Student: How does a nanobody grip a site that mixes greasy side chains, charges of both signs and exposed backbone? The target is bacterial ribosomal protein uL23: MDVYYVIKEPLITEKVTQGKAEVNKYYFSVDPQATKDDVKKAVEKIFKVNVTGVRTITVHGKARVNPRSRRPIPAQKWKKAIVTLKKGNKIELFEGV

The starting nanobody is: QVQLVESGGGLVQAGDSLTLSCAASGRTSSVNIMGWFRQHPGKEREFVASIILTSGVTYYADSVKGRFTISRDDVKNMVYLQMNSLKPEDTAVYYCAASTRFNGPDDERYYKYWGQGTQVTVSS

Co-folded model of the target and the binder:
């Protein structure tokens, strides 16, 4: 998979930030077709870091009906990646205040 | 929510150098990629260069590799495009663009914010 299309956006919340502080973990939404190895390679290339672990979680959205058009809104499927970095490595992620 | 303002365009001779600047303001903390696109007269807009703001990793269109350099100034919320060895085919309107994503650094569809454009004209 093209390394530049694997990592979509960072997932930054209070709980995610706490996990990052404890174990140097970083959370991203990624391409649903990406493997753990795809994620590792992409993070290492894009952020210039060494990755020691990747976990992925497929998240299933709830199917709904658009109340205006009455068309079905299909369940959105997305993949979360939890990336652990080598000691001393970090990714500077910004969030608006 | 993010405003981008380009500057530095102008008329130059083939072989000259020119530096474009892009100033970002507003909710800039959500911006992860900044880049440059250009549009030749009568053609679709094309990718030129982009930079991942967190790591400084850069991407270039093949047509500009070795001649153009994208860089950033984190303190001043500025991105620059240094254009060397300019050719008449580099004549275009150059647009600064910003993305809140990390994927598709060369794909304009992923860029949410756009500047007004600055004209670069390279005469022979």
């Amino acid at each position: 998979m093209d390394v530049y299309y694997v990592i979509k956006e960072p997932l930054i919340t209070e709980k995610v930030t706490q996990g990052k502080a404890e174990v140097n973990k970083y959370y991203f939404s990624v391409d649903p077709q990406a493997t753990k190895d795809d994620v590792k390679k992409a993070v290492e290339k894009i952020f210039k870091v060494n990755v020691t672990g990747v976990r992925t979680i497929t998240v299933h959205g709830k199917a709904r009906v658009n109340p205006r058009s009455r068309r079905p809104i299909p369940a959105q499927k997305w993949k979360k990646a939890i990336v652990t970095l080598k000691k001393g490595n970090k990714i500077e992620l910004f969030e608006g205040v | 929510q993010v405003q981008l303002v380009e500057s530095g365009g102008g008329l130059v001779q083939a072989g000259d150098s020119l530096t474009l600047s892009c100033a970002a303001s507003g909710r800039t903390s959500s911006v992860n990629i900044m880049g440059w696109f250009r549009q030749h007269p009568g053609k679709e807009r094309e990718f030129v260069a982009s930079i991942i703001l967190t790591s400084g990793v850069t991407y270039y269109a093949d047509s500009v590799k070795g001649r153009f350099t994208i860089s950033r100034d984190d303190v001043k919320n500025m991105v620059y495009l240094q254009m060397n060895s300019l050719k008449p085919e580099d004549t275009a309107v150059y647009y600064c663009a910003a993305s809140t994503r990390f994927n598709g650094p060369d794909d304009e569809r992923y860029y949410k914010y756009w500047g007004q454009g600055t004209q670069v004209t390279v005469s022979s």

Tutor: It has to cover the greasy parts while giving buried polar groups partners. Every structure and binding effect here is computed, not measured. Numbering runs sequentially along each chain, without an antibody scheme.

Student: In the binder's CDR3, Gly104 forms a backbone hydrogen bond with target Tyr4. Does G104F reduce predicted affinity?

Tutor: Yes, it does, and no reliable pose emerges. This stretch probably needs glycine's small size or flexibility.

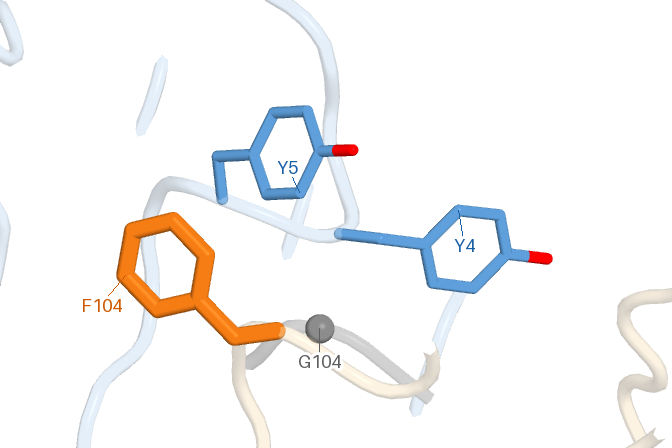
G104F beside target Tyr4 and Tyr5, with the old side chain gray, the new one orange and target residues blue. In every panel, a dashed line is a polar contact in that particular model; a bond that most other predictions lack is treated as absent in the text.

Student: Ser55, in CDR2, hydrogen-bonds to the backbone of target Ile46 and touches Phe47. Is S55P better, worse or the same?

Tutor: Worse, by prediction, with an uncertain pose. Proline cannot donate a hydrogen bond and may distort the loop. The starting design remains the incumbent.

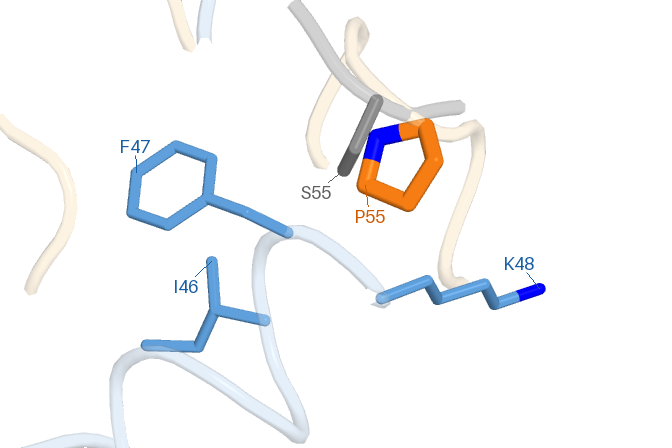
S55P near target Ile46, Phe47 and Lys48.

Student: CDR3's Asn103 rests against target Tyr5 and Lys8, with a backbone hydrogen bond to Ile7. Would you keep N103D or drop it?

Tutor: Keep it; predicted binding improves greatly, making this the incumbent. Aspartate retains those contacts, while binder Ser55 gains a backbone hydrogen bond to target Lys48 and binder Tyr110 meets target Tyr5. Negative charge plausibly suits the neighboring Lys8, though no salt bridge appears.

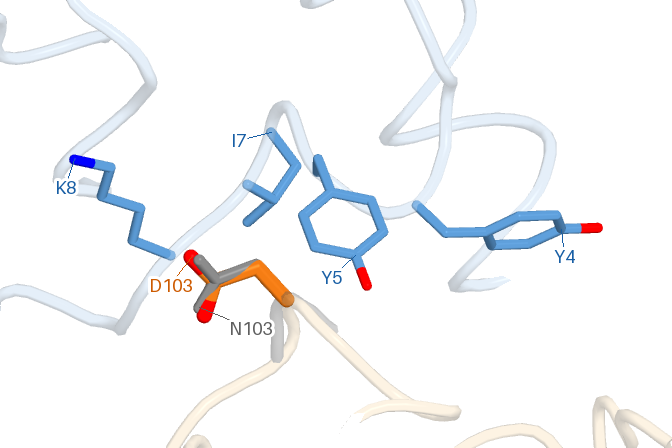
N103D with target Tyr4, Tyr5, Ile7 and Lys8.

Student: CDR2's Thr54 only grazes target Phe47 and Glu92. Estimate whether T54I improves, impairs or maintains binding.

Tutor: It likely impairs it badly. Isoleucine presses on target Phe47, Ile91 and Glu92, so the added contact doesn't explain the loss.

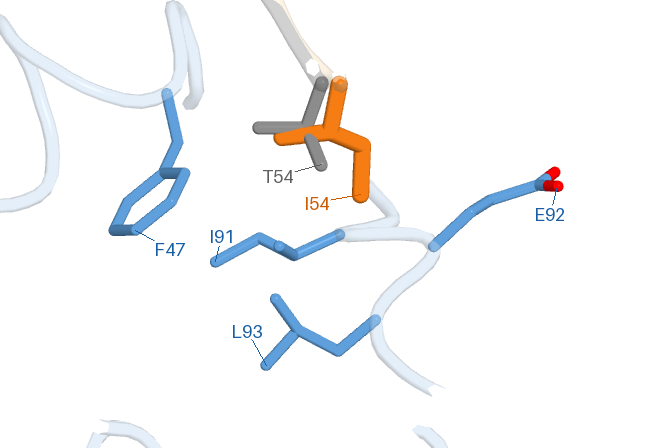
T54I with target Phe47, Ile91, Glu92 and Leu93.

Student: Val57, in CDR2, lies against target Lys48. Would you classify V57S as affinity-enhancing, affinity-reducing or neutral?

Tutor: Strongly affinity-reducing in the model, with no dependable pose. Lysine's long stem is hydrocarbon, and valine probably covers it better than small, polar serine.

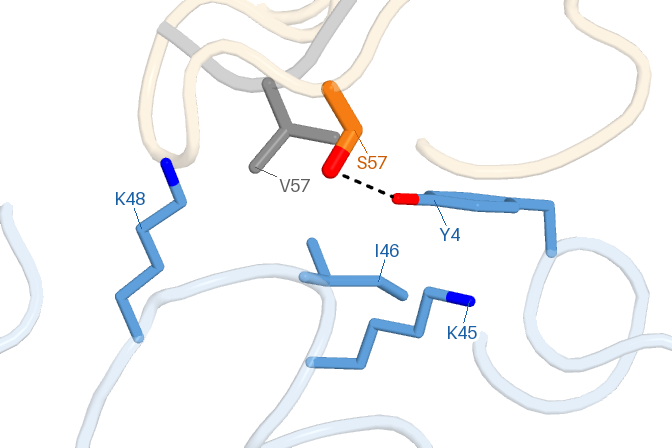
V57S near target Tyr4, Lys45, Ile46 and Lys48.

Student: CDR1's Asn32 just brushes target Pro10. Is binding lower or higher after N32Y?

Tutor: Higher, as predicted, so the mutation joins N103D in the incumbent. Tyrosine settles against Pro10, and binder Phe102 picks up contact with target Lys8. Aromatic rings stack well on proline, which may explain the gain.

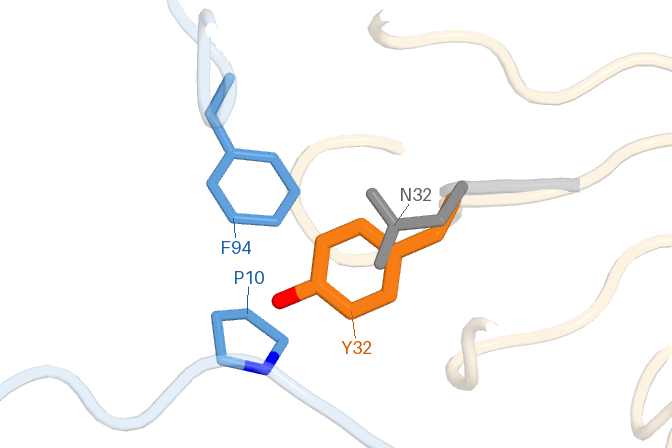
N32Y with target Pro10 and Phe94.

Student: Binder Val57 now touches both Ile46 and Lys48 of the target. Does V57S reduce affinity in this setting?

Tutor: Yes, predicted affinity falls sharply, and the pose is again unreliable. Two such results suggest this spot needs a nonpolar side chain.

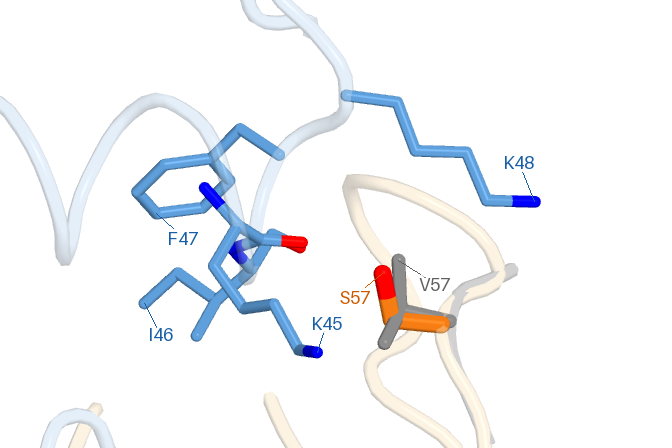
V57S laid onto the earlier design's pose, with target Lys45, Ile46, Phe47 and Lys48.

Student: Binder Thr54 still only skims target Phe47 and Glu92. Is T54I better, worse or the same against this incumbent?

Tutor: About the same in the prediction, so threonine stays. Isoleucine now leans on Phe47 alone. Its effect seems to depend on context, perhaps on whether it crowds target Ile91 and Glu92.

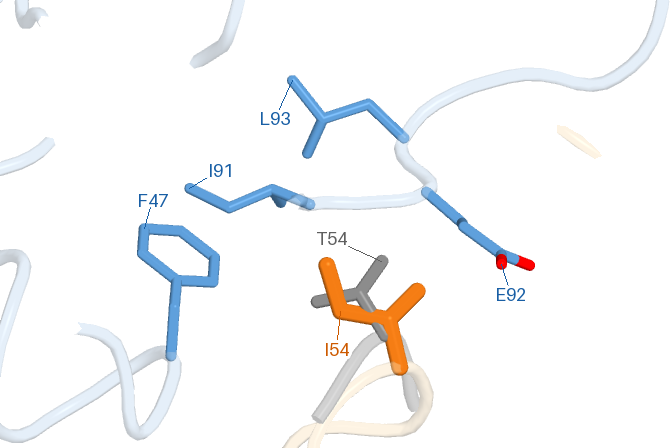
T54I beside target Phe47, Ile91, Glu92 and Leu93.

Student: CDR2's Ile52 contacts target Ile46. Keep I52Y or drop it?

Tutor: Keep it; modelled binding improves, and the incumbent takes it on. Tyrosine touches both Ile46 and Tyr4 of the target, so the larger ring probably bridges them. Binder Thr54 also settles onto target Phe47, while binder Phe102 gains target Glu9 and Phe28 and releases Leu93.

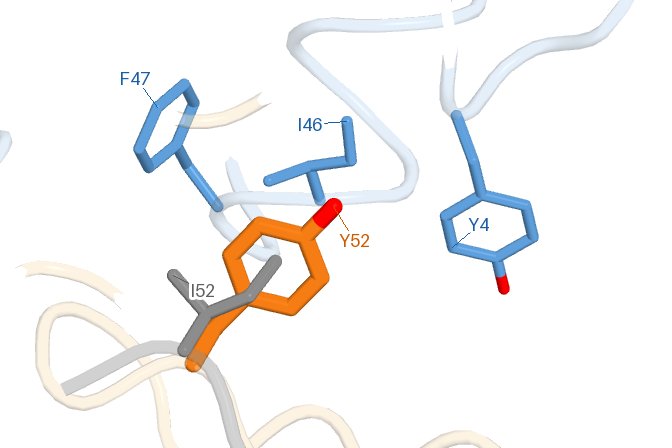
I52Y with target Tyr4, Ile46 and Phe47.

Student: Binder Asp103 sits against target Tyr5 and Lys8, bonded through its backbone to Ile7. What is your estimate for D103E?

Tutor: It likely maintains binding, so aspartate stays. Glutamate makes the same contacts, suggesting that charge matters more than exact length.

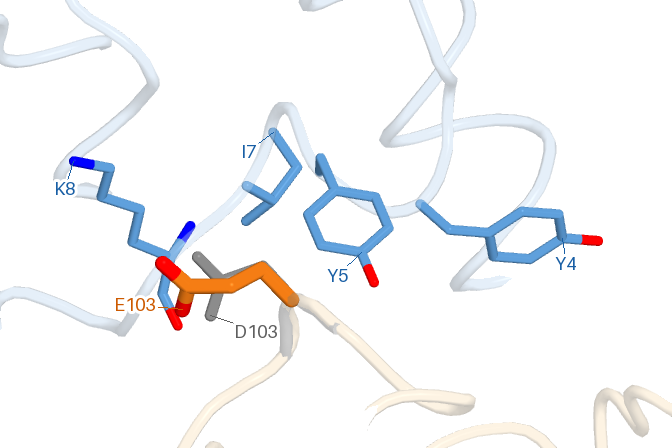
D103E with target Tyr4, Tyr5, Ile7 and Lys8.

Student: Binder Gly104 still has its backbone hydrogen bond to target Tyr4. How would you classify G104I?

Tutor: As strongly affinity-reducing, by prediction. The bond survives, isoleucine meets target Tyr5 and binder Phe102 regains target Leu93, but binder Tyr110 loses Tyr5. As with phenylalanine, bulk here probably disturbs how the loop lies.

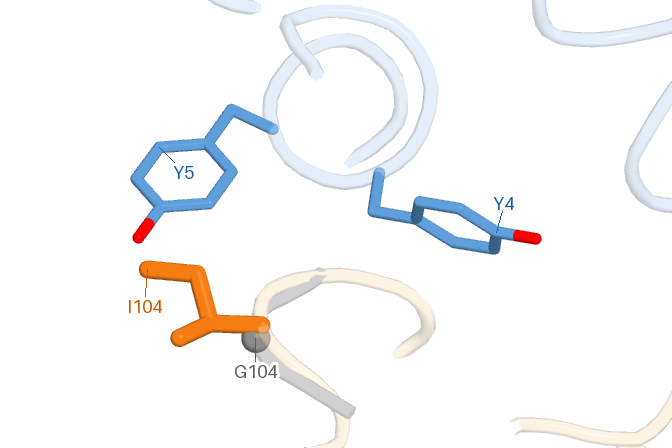
G104I beside target Tyr4 and Tyr5.

Student: CDR3's Phe102 nestles among target Ile7, Lys8, Glu9, Pro10, Phe28 and Phe47, with a backbone hydrogen bond to Lys8. Is binding lower or higher after F102L?

Tutor: Neither; the prediction is essentially unchanged, and phenylalanine stays. Leucine keeps the bond and all the packing except against Lys8, while binder Arg101 no longer sits near that lysine's like charge. The pocket appears to accept hydrophobic bulk without requiring a ring.

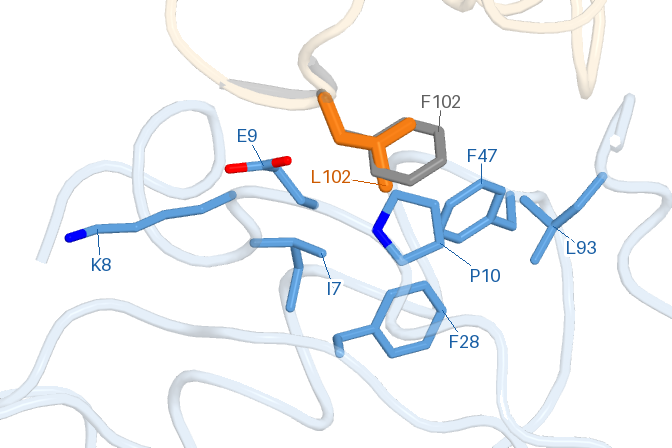
F102L among target Ile7, Lys8, Glu9, Pro10, Phe28, Phe47 and Leu93.

Student: CDR1's Thr28 has no lasting contact with the target. Does T28V reduce affinity?

Tutor: No, predicted affinity stays about level, and the incumbent stands. Valine makes no stable contact either, so the swap probably goes unfelt.

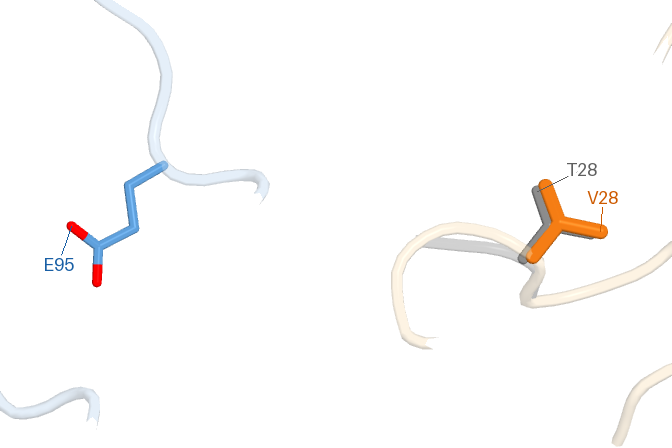
T28V shown with target Glu95.

Student: CDR3's Asp106 hydrogen-bonds to target Tyr5. Is D106N better, worse or the same?

Tutor: Predicted to be about the same, so it isn't adopted. Asparagine preserves the bond, suggesting the charge is dispensable.

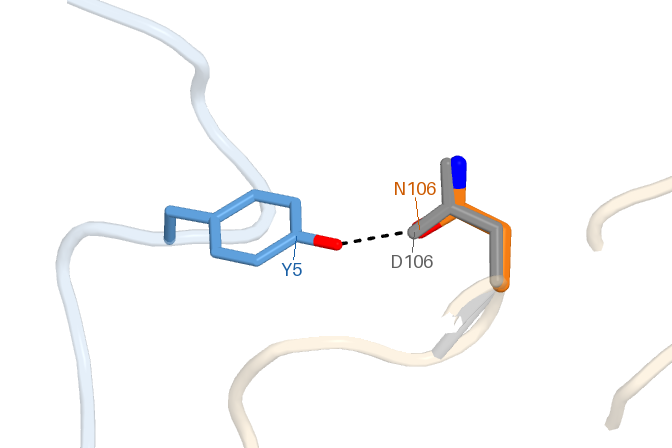
D106N beside target Tyr5.

Student: Starting from that same bond between binder Asp106 and target Tyr5, would you keep D106P or drop it?

Tutor: Either way; computed binding hardly shifts, and aspartate remains. Proline gives up the bond and only brushes Tyr5, so the bond itself may contribute little.

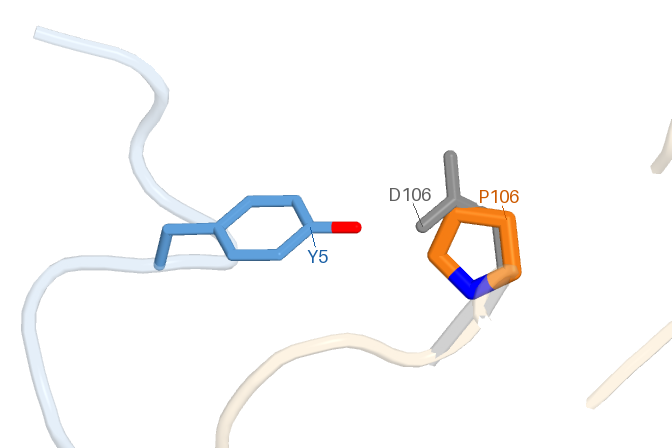
D106P beside target Tyr5.

Student: CDR1's Ser29 makes glancing contact with target Glu95. Would S29K improve, impair or maintain binding?

Tutor: It likely maintains it, and the incumbent stands. Lysine lies against target Phe94 and forms no salt bridge with Glu95, which may be why it adds nothing clear.

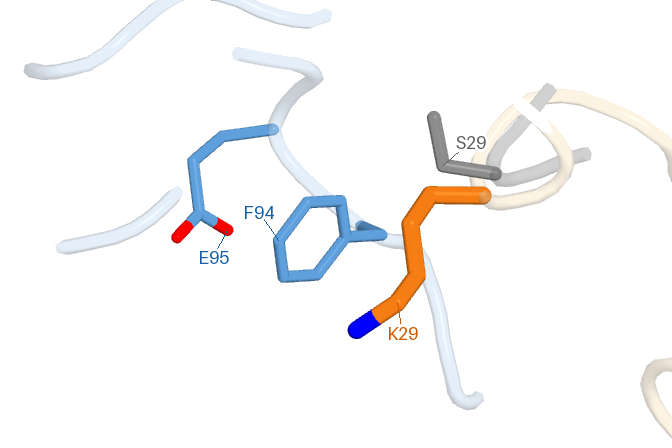
S29K with target Phe94 and Glu95.

Student: Which design comes out best overall?

Tutor: The one carrying N32Y, I52Y and N103D, predicted to bind far better than the start, with a confidently modelled interface: QVQLVESGGGLVQAGDSLTLSCAASGRTSSVYIMGWFRQHPGKEREFVASIYLTSGVTYYADSVKGRFTISRDDVKNMVYLQMNSLKPEDTAVYYCAASTRFDGPDDERYYKYWGQGTQVTVSS

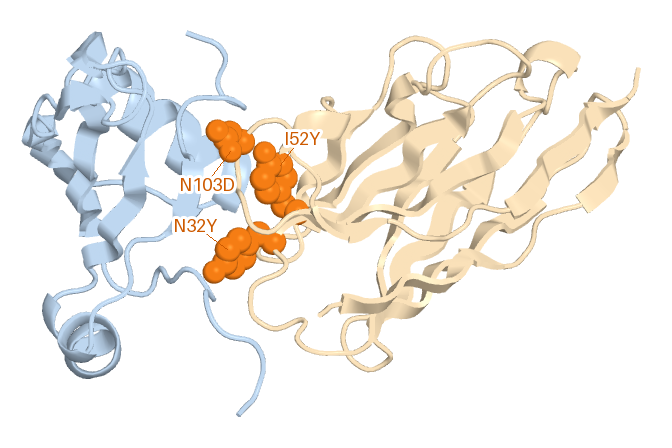
The final complex, with the target pale blue, the binder pale orange and side chains that differ from the start as orange spheres.

Student: What does this target want from a binder?

Tutor: The predictions favor a CDR3 that pairs its backbone with target Tyr4, Ile7 and Lys8. That loop does best with phenylalanine or leucine at 102, an acid at 103 near target Lys8, and glycine at 104. Around it, they favor tyrosine at 32 on target Pro10, tyrosine at 52 spanning target Tyr4 and Ile46, serine at 55 bonding to the Ile46 backbone, and valine at 57 covering Ile46 and Lys48.

Binder positions 28, 29 and 106 tolerate the mutations tried. The predictions argue against bulk at 104, proline at 55 and serine at 57, while isoleucine at 54 is neutral at best.